# Changes to an antibody Fv against receptor-type tyrosine-protein phosphatase delta

The antibody covered a surface of strands and adjoining loops on a fibronectin type-III domain of mouse receptor-type tyrosine-protein phosphatase delta, where arginines and glutamates lay beside small hydrophobic patches. All structures and binding effects were computed, not measured.

Target: QPLNFKAEPESETSILLSWTPPRSDTIASYELVYRDGDQGEEQRITIEPGTSYRLQGLKPNSLYYFRLSARSPQGLGASTAEISARTMQS

Starting antibody: VH: QVQLVQSGAEVKKPGASVKVSCKASGYTFTNFGMHWVRQAPGQGLEWIGYISASSGGTYYNQKFKNRVTMTRDTSTSTAYMELSRLRSEDTAVYYCAREVPGVGKSSPRLDIWGQGTTLTVSS VL: DIQMTQSPSSLSASVGDRVTITCKASQSLRFFGVNYLNWYQQKPGKAPKLLIYAASSLQSGVPSRFSGSGSGTDFTLTISPVQAEDFATYYCQQSYSVLATFGAGTKLELK

Modelled complex:
């Protein structure tokens, strides 16, 4: 699973996610799962290999929750612990 | 429109190599992965491998690992698959297929396929 | 590798029939409420065509007589009512791993 997974508010509508890739694994993609607030429906996006991702199109002053998993030839690995961040106020 | 156009049919002898091309148009090539899948006469679909158009990273079916090489040229939006040490059982139609990433409630999936390239391996 | 077991290998039907095709994965394909299972149609001499993704979502341009269901390891493609243009071979495919695997296919033939 990815290590040191972090979420930092970047703007009213974006949050910057960052992590350390798993050692020695070849990773085809990541699956980001996030939701808007406690009751929001979970959304999922496949992102390319890397160490960060800018999630855009979010609501201002809103709390989001995130998990990240790596996708490999063995399938989807264990997801990170859930983390949160709030977009900035307008 | 989104399109994958493959190179033409090939006839090869056992022991030779073949390189099939797959030219993408109508979309940003580096935003999607590419799979190669083959189909022997009368048989089902067999996955050969995957290449990330952006990074060039590859994953091969272990059956082909020592005989297959996948590459891409981002300047021409073209993916390639080379199969070496050909055998008669490599006779098949070879397809490239674009992987669309999953978003929201969707799954990764192969939404656009090339027309196929027929390879005949005979002595 | 994730193995996909598809049944039946072939079946015969008449126009107007309801048919079902099943697909079983060797492990769960579900991740955060999404099933990583797709269905394709292939006619002779043609490339496969995506019909259903995420087990139950209909690809754009695909008629609503096609439907998908199931979750986890067990999935079903249903065609109702069968039309003349539906006689083809159908494949399930998992996308849970980048190492894609397909079912062996189900040939739907005119009775």
């Amino acid at each position: 699973q990815p290590l040191n997974f972090k979420a930092e508010p970047e703007s009213e509508t974006s949050i910057l996610l960052s992590w350390t890739p798993p050692r020695s694994d070849t990773i085809a993609s990541y699956e980001l799962v996030y939701r808007d607030g406690d009751q929001g429906e979970e959304q999922r996006i496949t992102i390319e290999p890397g160490t960060s991702y800018r999630l855009q199109g979010l609501k201002p002053n809103s709390l989001y929750y995130f998990r990240l998993s790596a996708r490999s030839p063995q399938g989807l690995g264990a997801s990170t612990a859930e983390i949160s961040a709030r977009t900035m106020q307008s | 429109q989104v399109q994958l156009v493959q190179s033409g049919a090939e006839v090869k002898k056992p022991g030779a190599s073949v390189k099939v091309s797959c030219k993408a148009s109508g979309y940003t090539f580096t935003n999607f992965g590419m799979h190669w899948v083959r189909q022997a006469p009368g048989q089902g679909l067999e996955w050969i491998g995957y290449i990330s158009a952006s990074s060039g990273g590859t994953y091969y079916n272990q059956k082909f690992k020592n005989r297959v090489t996948m590459t891409r040229d981002t300047s021409t939006s073209t993916a390639y698959m080379e199969l070496s040490r050909l055998r008669s059982e490599d006779t098949a139609v070879y397809y490239c297929a674009r992987e669309v990433p999953g978003v929201g409630k969707s799954s990764p999936r192969l939404d656009i396929w090339g027309q196929g390239t027929t390879l005949t391996v005979s002595s | 590798d994730i193995q996909m077991t598809q049944s039946p290998s072939s079946l015969s039907a008449s126009v107007g029939d309801r048919v079902t095709i099943t697909c079983k994965a060797s492990q769960s394909l579900r991740f955060f409420g999404v099933n990583y299972l797709n269905w394709y149609q292939q006619k002779p001499g043609k490339a496969p065509k995506l019909l259903i993704y995420a087990a139950s979502s209909l690809q754009s341009g695909v008629p609503s007589r096609f439907s998908g269901s199931g979750s986890g390891t067990d999935f079903t493609l249903t065609i109702s009512p069968v039309q003349a243009e539906d006689f083809a071979t159908y494949y399930c495919q998992q996308s849970y791993s980048v190492l894609a695997t397909f079912g062996a296919g189900t040939k739907l033939e005119l009775k």

Numbering runs sequentially along each chain. Antibody residues are marked heavy or light, and all others belong to the target. Each mutant was compared with the reference, the best design up to that point.

## Serine in place of light Gly33

The mutant with serine in place of light Gly33 was predicted to perform better than the starting design and became the reference. Neither residue, in CDR-L1, touched the target consistently, so these contacts did not explain the gain.

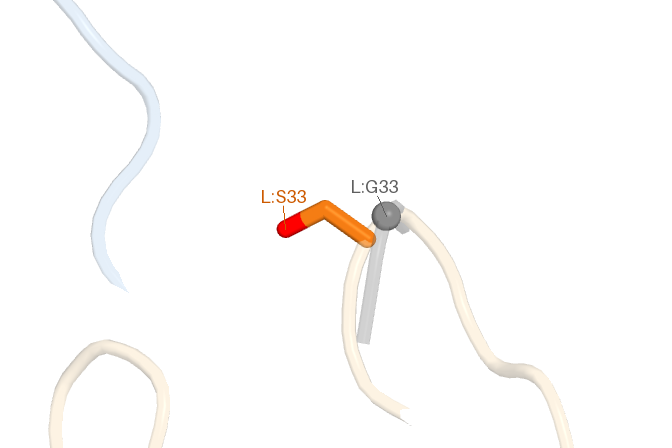
Serine (new, orange) in place of light Gly33 (old, gray), with no target residue (otherwise blue) near enough to draw. Each close-up shows one of several predicted models, with close polar atoms joined by dashes; the description keeps to bonds found in a majority of the models.

## Phenylalanine and arginine in place of light Tyr96 and Ser97

With phenylalanine and arginine in place of light Tyr96 and Ser97, the antibody was expected to bind far less strongly. In CDR-L3, the tyrosine had rested against Gly75 and Leu76, while the serine had hydrogen-bonded to Arg71, Ser72 and Pro73. The mutant could not be placed reliably, and neither change could be singled out.

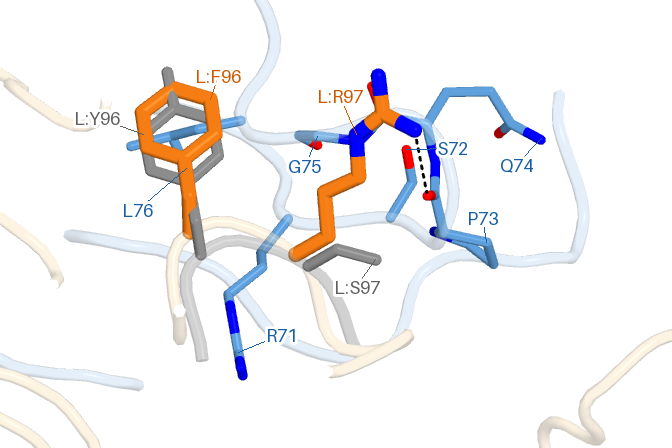
Light Phe96 and Arg97 with target Arg71 through Leu76.

## Alanine and asparagine in place of heavy Gly104 and light Tyr36

Introducing alanine in place of heavy Gly104 and asparagine in place of light Tyr36 greatly decreased predicted affinity. The CDR-H3 glycine had bonded backbone to backbone with Arg44, and the tyrosine had hydrogen-bonded to Glu31 and Arg44 while covering Leu76. Losing the ring may have mattered, but the mutant's binding geometry was uncertain.

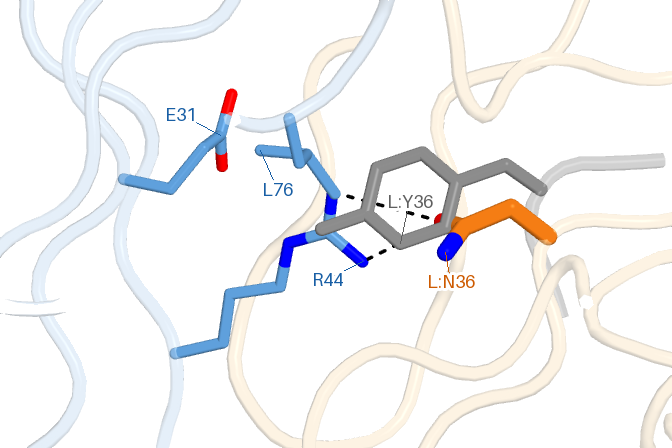
Light Asn36 with target Glu31, Arg44 and Leu76.

## Aspartates in place of heavy Pro108 and light Val34

The mutant with aspartates in place of heavy Pro108 and light Val34 performed far worse than the reference in the calculations. The proline had lain against Arg71 and the valine against Arg44. Despite the complementary charges, no dependable complex emerged, perhaps because nonpolar packing suited these arginines better.

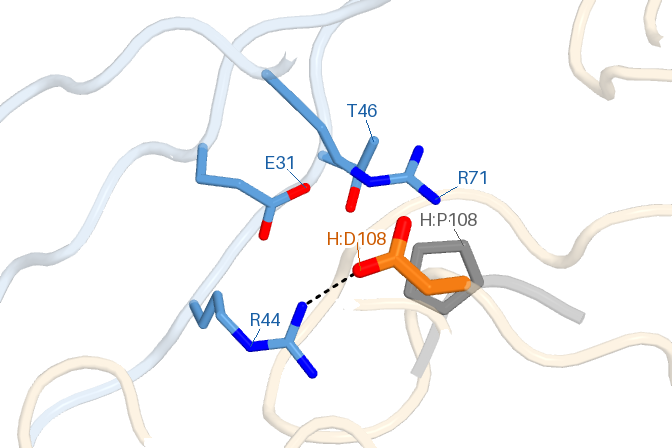
Heavy Asp108 with target Glu31, Arg44, Thr46 and Arg71.

## Tyrosine in place of heavy Glu99

With tyrosine in place of heavy Glu99, the antibody was predicted to bind much more weakly. The CDR-H3 glutamate had formed a salt bridge with Arg71. The mutant had no trustworthy placement, suggesting that this version of the antibody relied on that pairing or could not accommodate the ring.

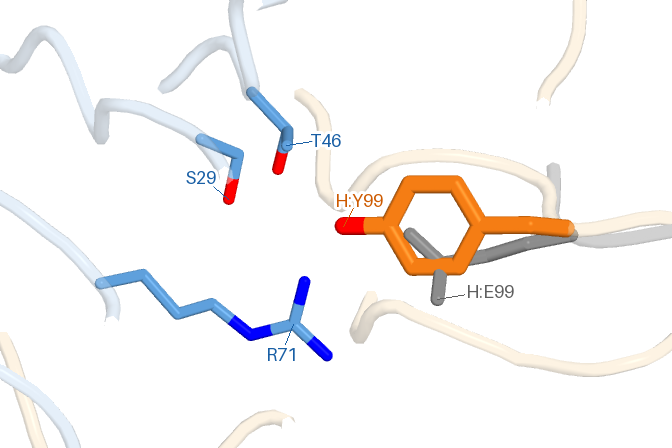
Heavy Tyr99, superimposed on the earlier pose, with target Ser29, Thr46 and Arg71.

## Phenylalanine and proline in place of light Val98 and Leu99

Introducing phenylalanine and proline in place of light Val98 and Leu99 sharply lowered computed affinity. Both original residues had touched Pro73, and the valine had also met Ala28 and bonded to the Ser72 backbone. Added bulk or a constrained backbone may have distorted CDR-L3, although the modelled complex was too uncertain to tell.

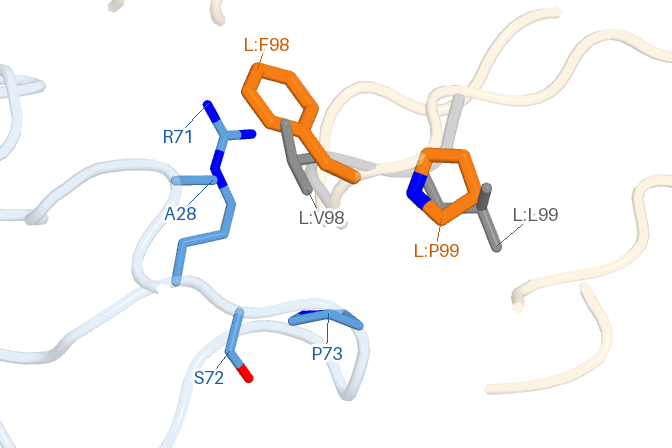
Light Phe98 and Pro99 with target Ala28, Arg71, Ser72 and Pro73.

## Alanine in place of heavy Gly102

The mutant with alanine in place of heavy Gly102 was predicted to perform far better and became the reference. This CDR-H3 residue kept its backbone hydrogen bonds to Thr46 and gained packing against Arg44. The methyl group probably filled space and steadied the loop, outweighing hydrogen bonds lost by heavy Tyr59 and heavy Ser106.

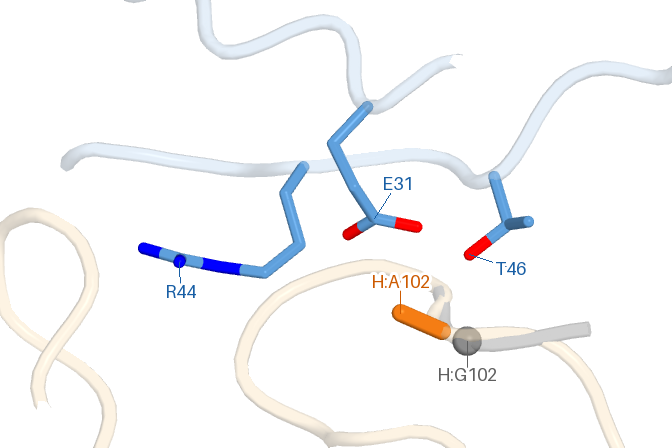
Heavy Ala102 with target Glu31, Arg44 and Thr46.

## Tyrosine and serine in place of heavy Glu99 and light Leu99

With tyrosine in place of heavy Glu99 and serine in place of light Leu99, the antibody was expected to bind more strongly, and both changes were retained. The salt bridge disappeared, the tyrosine only grazed Thr46 and Arg71, and the serine scarcely reached Pro73. However, light Tyr96 gained a backbone hydrogen bond to Arg71, and light Ser97 settled against Pro73. Tolerance of the previously damaging tyrosine may have come from heavy Ala102, light Ser99 or both.

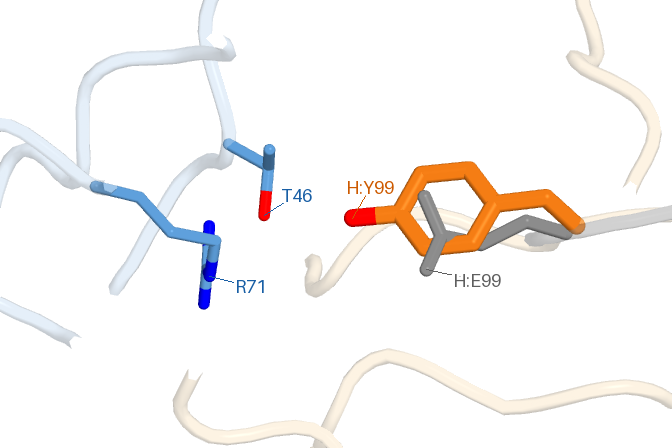
Heavy Tyr99 with target Thr46 and Arg71.

## Glutamine and glycine in place of light Val34 and Ser97

Introducing glutamine and glycine in place of light Val34 and Ser97 greatly reduced modelled affinity. Glutamine preserved the packing against Arg44, whereas glycine only brushed the loop around Pro73. A looser CDR-L3 was a plausible cause, but the changes were not tested separately.

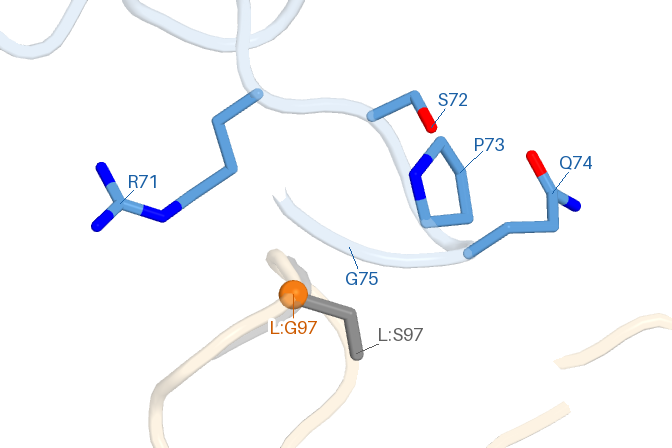
Light Gly97 with target Arg71 through Gly75.

## Arginine in place of heavy Tyr99

The mutant with arginine in place of heavy Tyr99 was predicted to fare far worse than the reference. Where tyrosine had made little contact, arginine formed a salt bridge with Glu48 but brought positive charge close to Arg71. Repulsion, together with lost CDR-L1 packing, probably outweighed the new bridge.

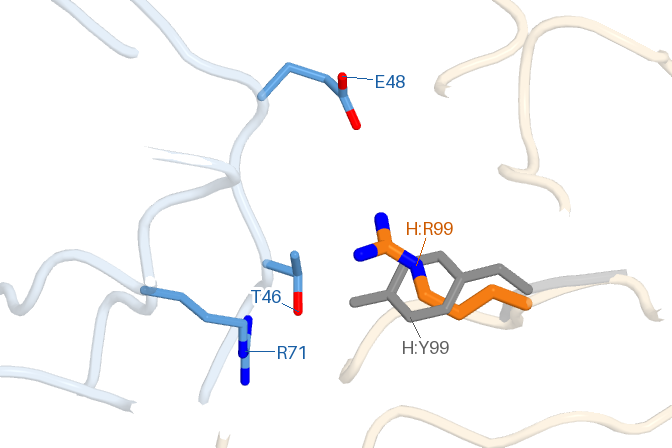
Heavy Arg99 with target Thr46, Glu48 and Arg71.

## Asparagine in place of heavy Ser54

With asparagine in place of heavy Ser54, the antibody was expected to bind about as strongly, so serine stayed. In CDR-H2, a side-chain hydrogen bond to Glu48 gave way to a backbone bond and packing with the same residue, apparently an even exchange.

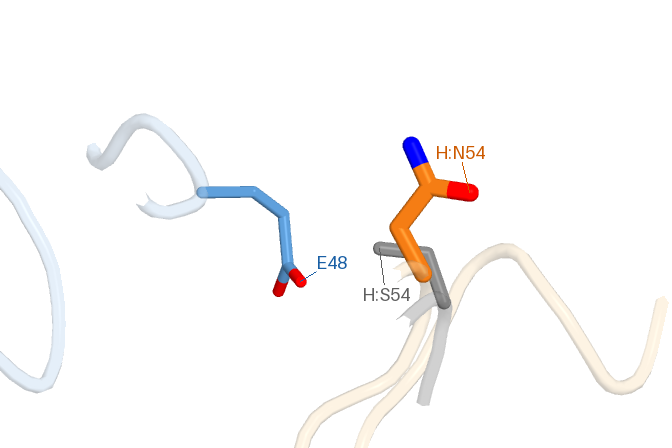
Heavy Asn54 with target Glu48.

## Aspartate in place of light Tyr36

Introducing aspartate in place of light Tyr36 sharply decreased predicted affinity. A salt bridge to Arg44 replaced the tyrosine's hydrogen bonds to Glu31 and Arg44 and its packing across those residues and Leu76. Nearby CDR-L1 residues also lost hydrogen bonds, suggesting that the ring supported the whole loop.

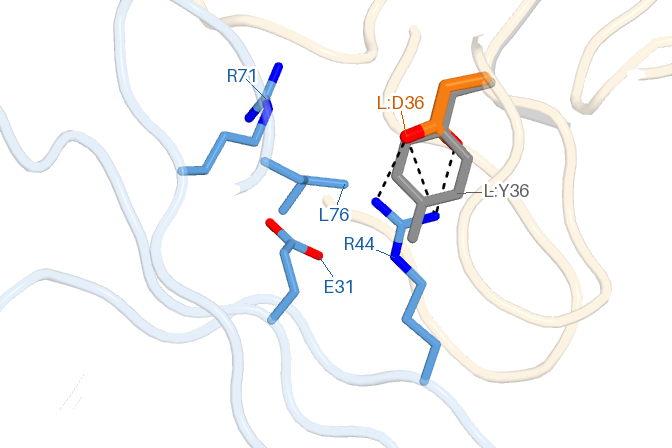
Light Asp36 with target Glu31, Arg44, Arg71 and Leu76.

## Phenylalanine in place of heavy Tyr59

The mutant with phenylalanine in place of heavy Tyr59 was computed to perform on par with the reference and was not retained. This CDR-H2 ring lost its hydrogen bond to the Ile27 backbone, but still lay against Ile27 and Ala28 and now also met Thr26 and Pro73. The hydroxyl thus seemed dispensable.

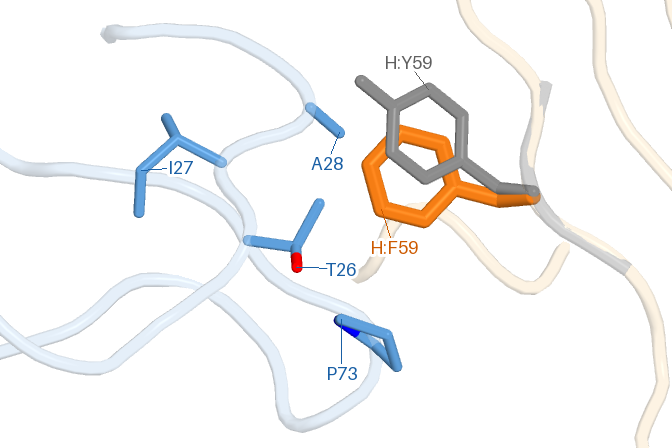
Heavy Phe59 with target Thr26, Ile27, Ala28 and Pro73.

## Glycine in place of light Ser33

With glycine back in place of light Ser33, the antibody was predicted to bind less strongly. In the current reference, the serine hydrogen-bonded to Glu42 and Arg44, whereas glycine made no lasting contact. These bonds, not evident when serine was introduced, probably explained its value here.

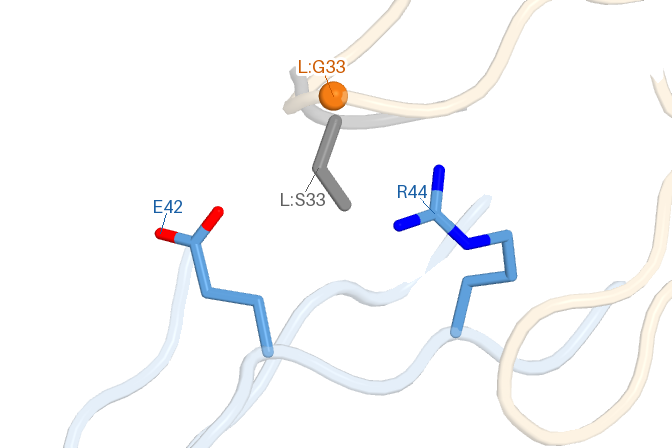
Light Gly33 with target Glu42 and Arg44.

## Histidine and isoleucine in place of light Ser97 and Val98

Introducing histidine and isoleucine in place of light Ser97 and Val98 greatly lowered computed affinity. Histidine met Gln74 and Gly75 instead of Pro73, and isoleucine kept only the Ala28 contact. Backbone bonds to Ser72 and Leu76 vanished, suggesting that one or both larger side chains displaced CDR-L3.

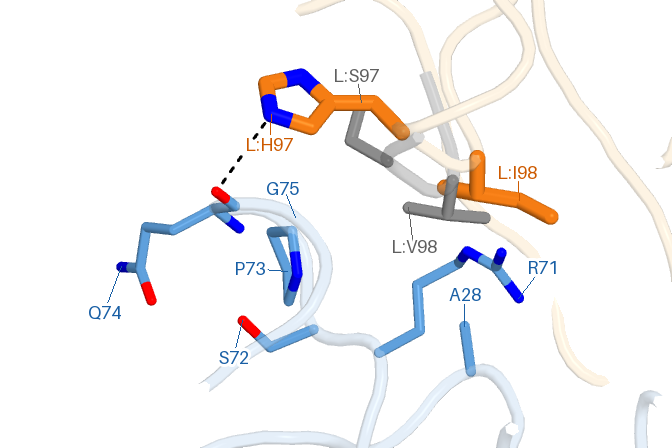
Light His97 and Ile98 with target Ala28 and Arg71 through Gly75.

## Threonine in place of light Ser33

The mutant with threonine in place of light Ser33 was predicted to perform about as well as the reference, which kept serine. Threonine preserved the hydrogen bonds to Glu42 and Arg44, and its extra packing against Glu42 brought no evident benefit.

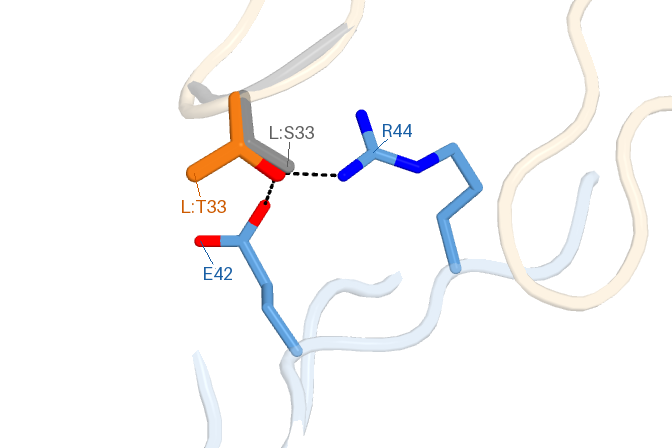
Light Thr33 with target Glu42 and Arg44.

## The final design and the target's preferences

The best design carried heavy Tyr99 and Ala102 with light Ser33 and Ser99, and was predicted to bind far better than the start, with a confidently modelled interface.

Final antibody: VH: QVQLVQSGAEVKKPGASVKVSCKASGYTFTNFGMHWVRQAPGQGLEWIGYISASSGGTYYNQKFKNRVTMTRDTSTSTAYMELSRLRSEDTAVYYCARYVPAVGKSSPRLDIWGQGTTLTVSS VL: DIQMTQSPSSLSASVGDRVTITCKASQSLRFFSVNYLNWYQQKPGKAPKLLIYAASSLQSGVPSRFSGSGSGTDFTLTISPVQAEDFATYYCQQSYSVSATFGAGTKLELK

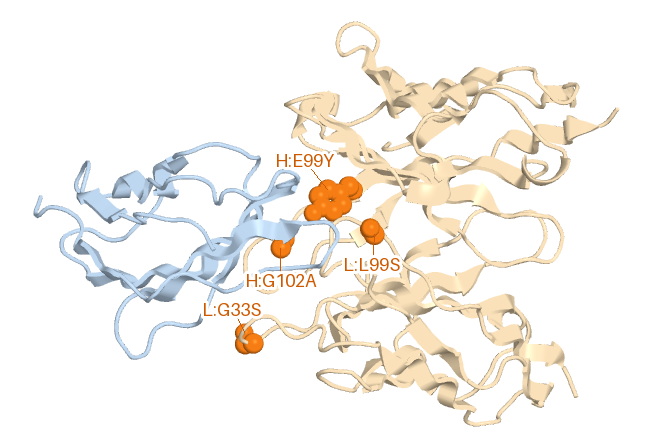
The final complex, with the target pale blue, the antibody pale orange and the changed side chains as orange spheres.

The predictions favored a binder that surrounded Arg44. From CDR-H3, heavy Ala102 and Gly104 paired with the backbone of Thr46 and Arg44, with alanine much preferred to glycine at heavy 102. From CDR-L1, the favored residues were tyrosine at light 36 and a small hydroxyl side chain at light 33, while light Phe31 and Phe32, never varied, covered the patch around Val33. CDR-L3 followed the target from Arg71 to Leu76 through light Tyr96, Ser97 and Val98, although these were changed only in double mutants. Heavy 54 accepted serine or asparagine, and heavy 59 tyrosine or phenylalanine.

The predictions argued against positive charge at heavy 99 beside Arg71, against trading light Tyr36 for a salt bridge and, less certainly, against added bulk at light 97 and 98. Tyrosine at heavy 99 was acceptable only in designs that also carried heavy Ala102 and light Ser99.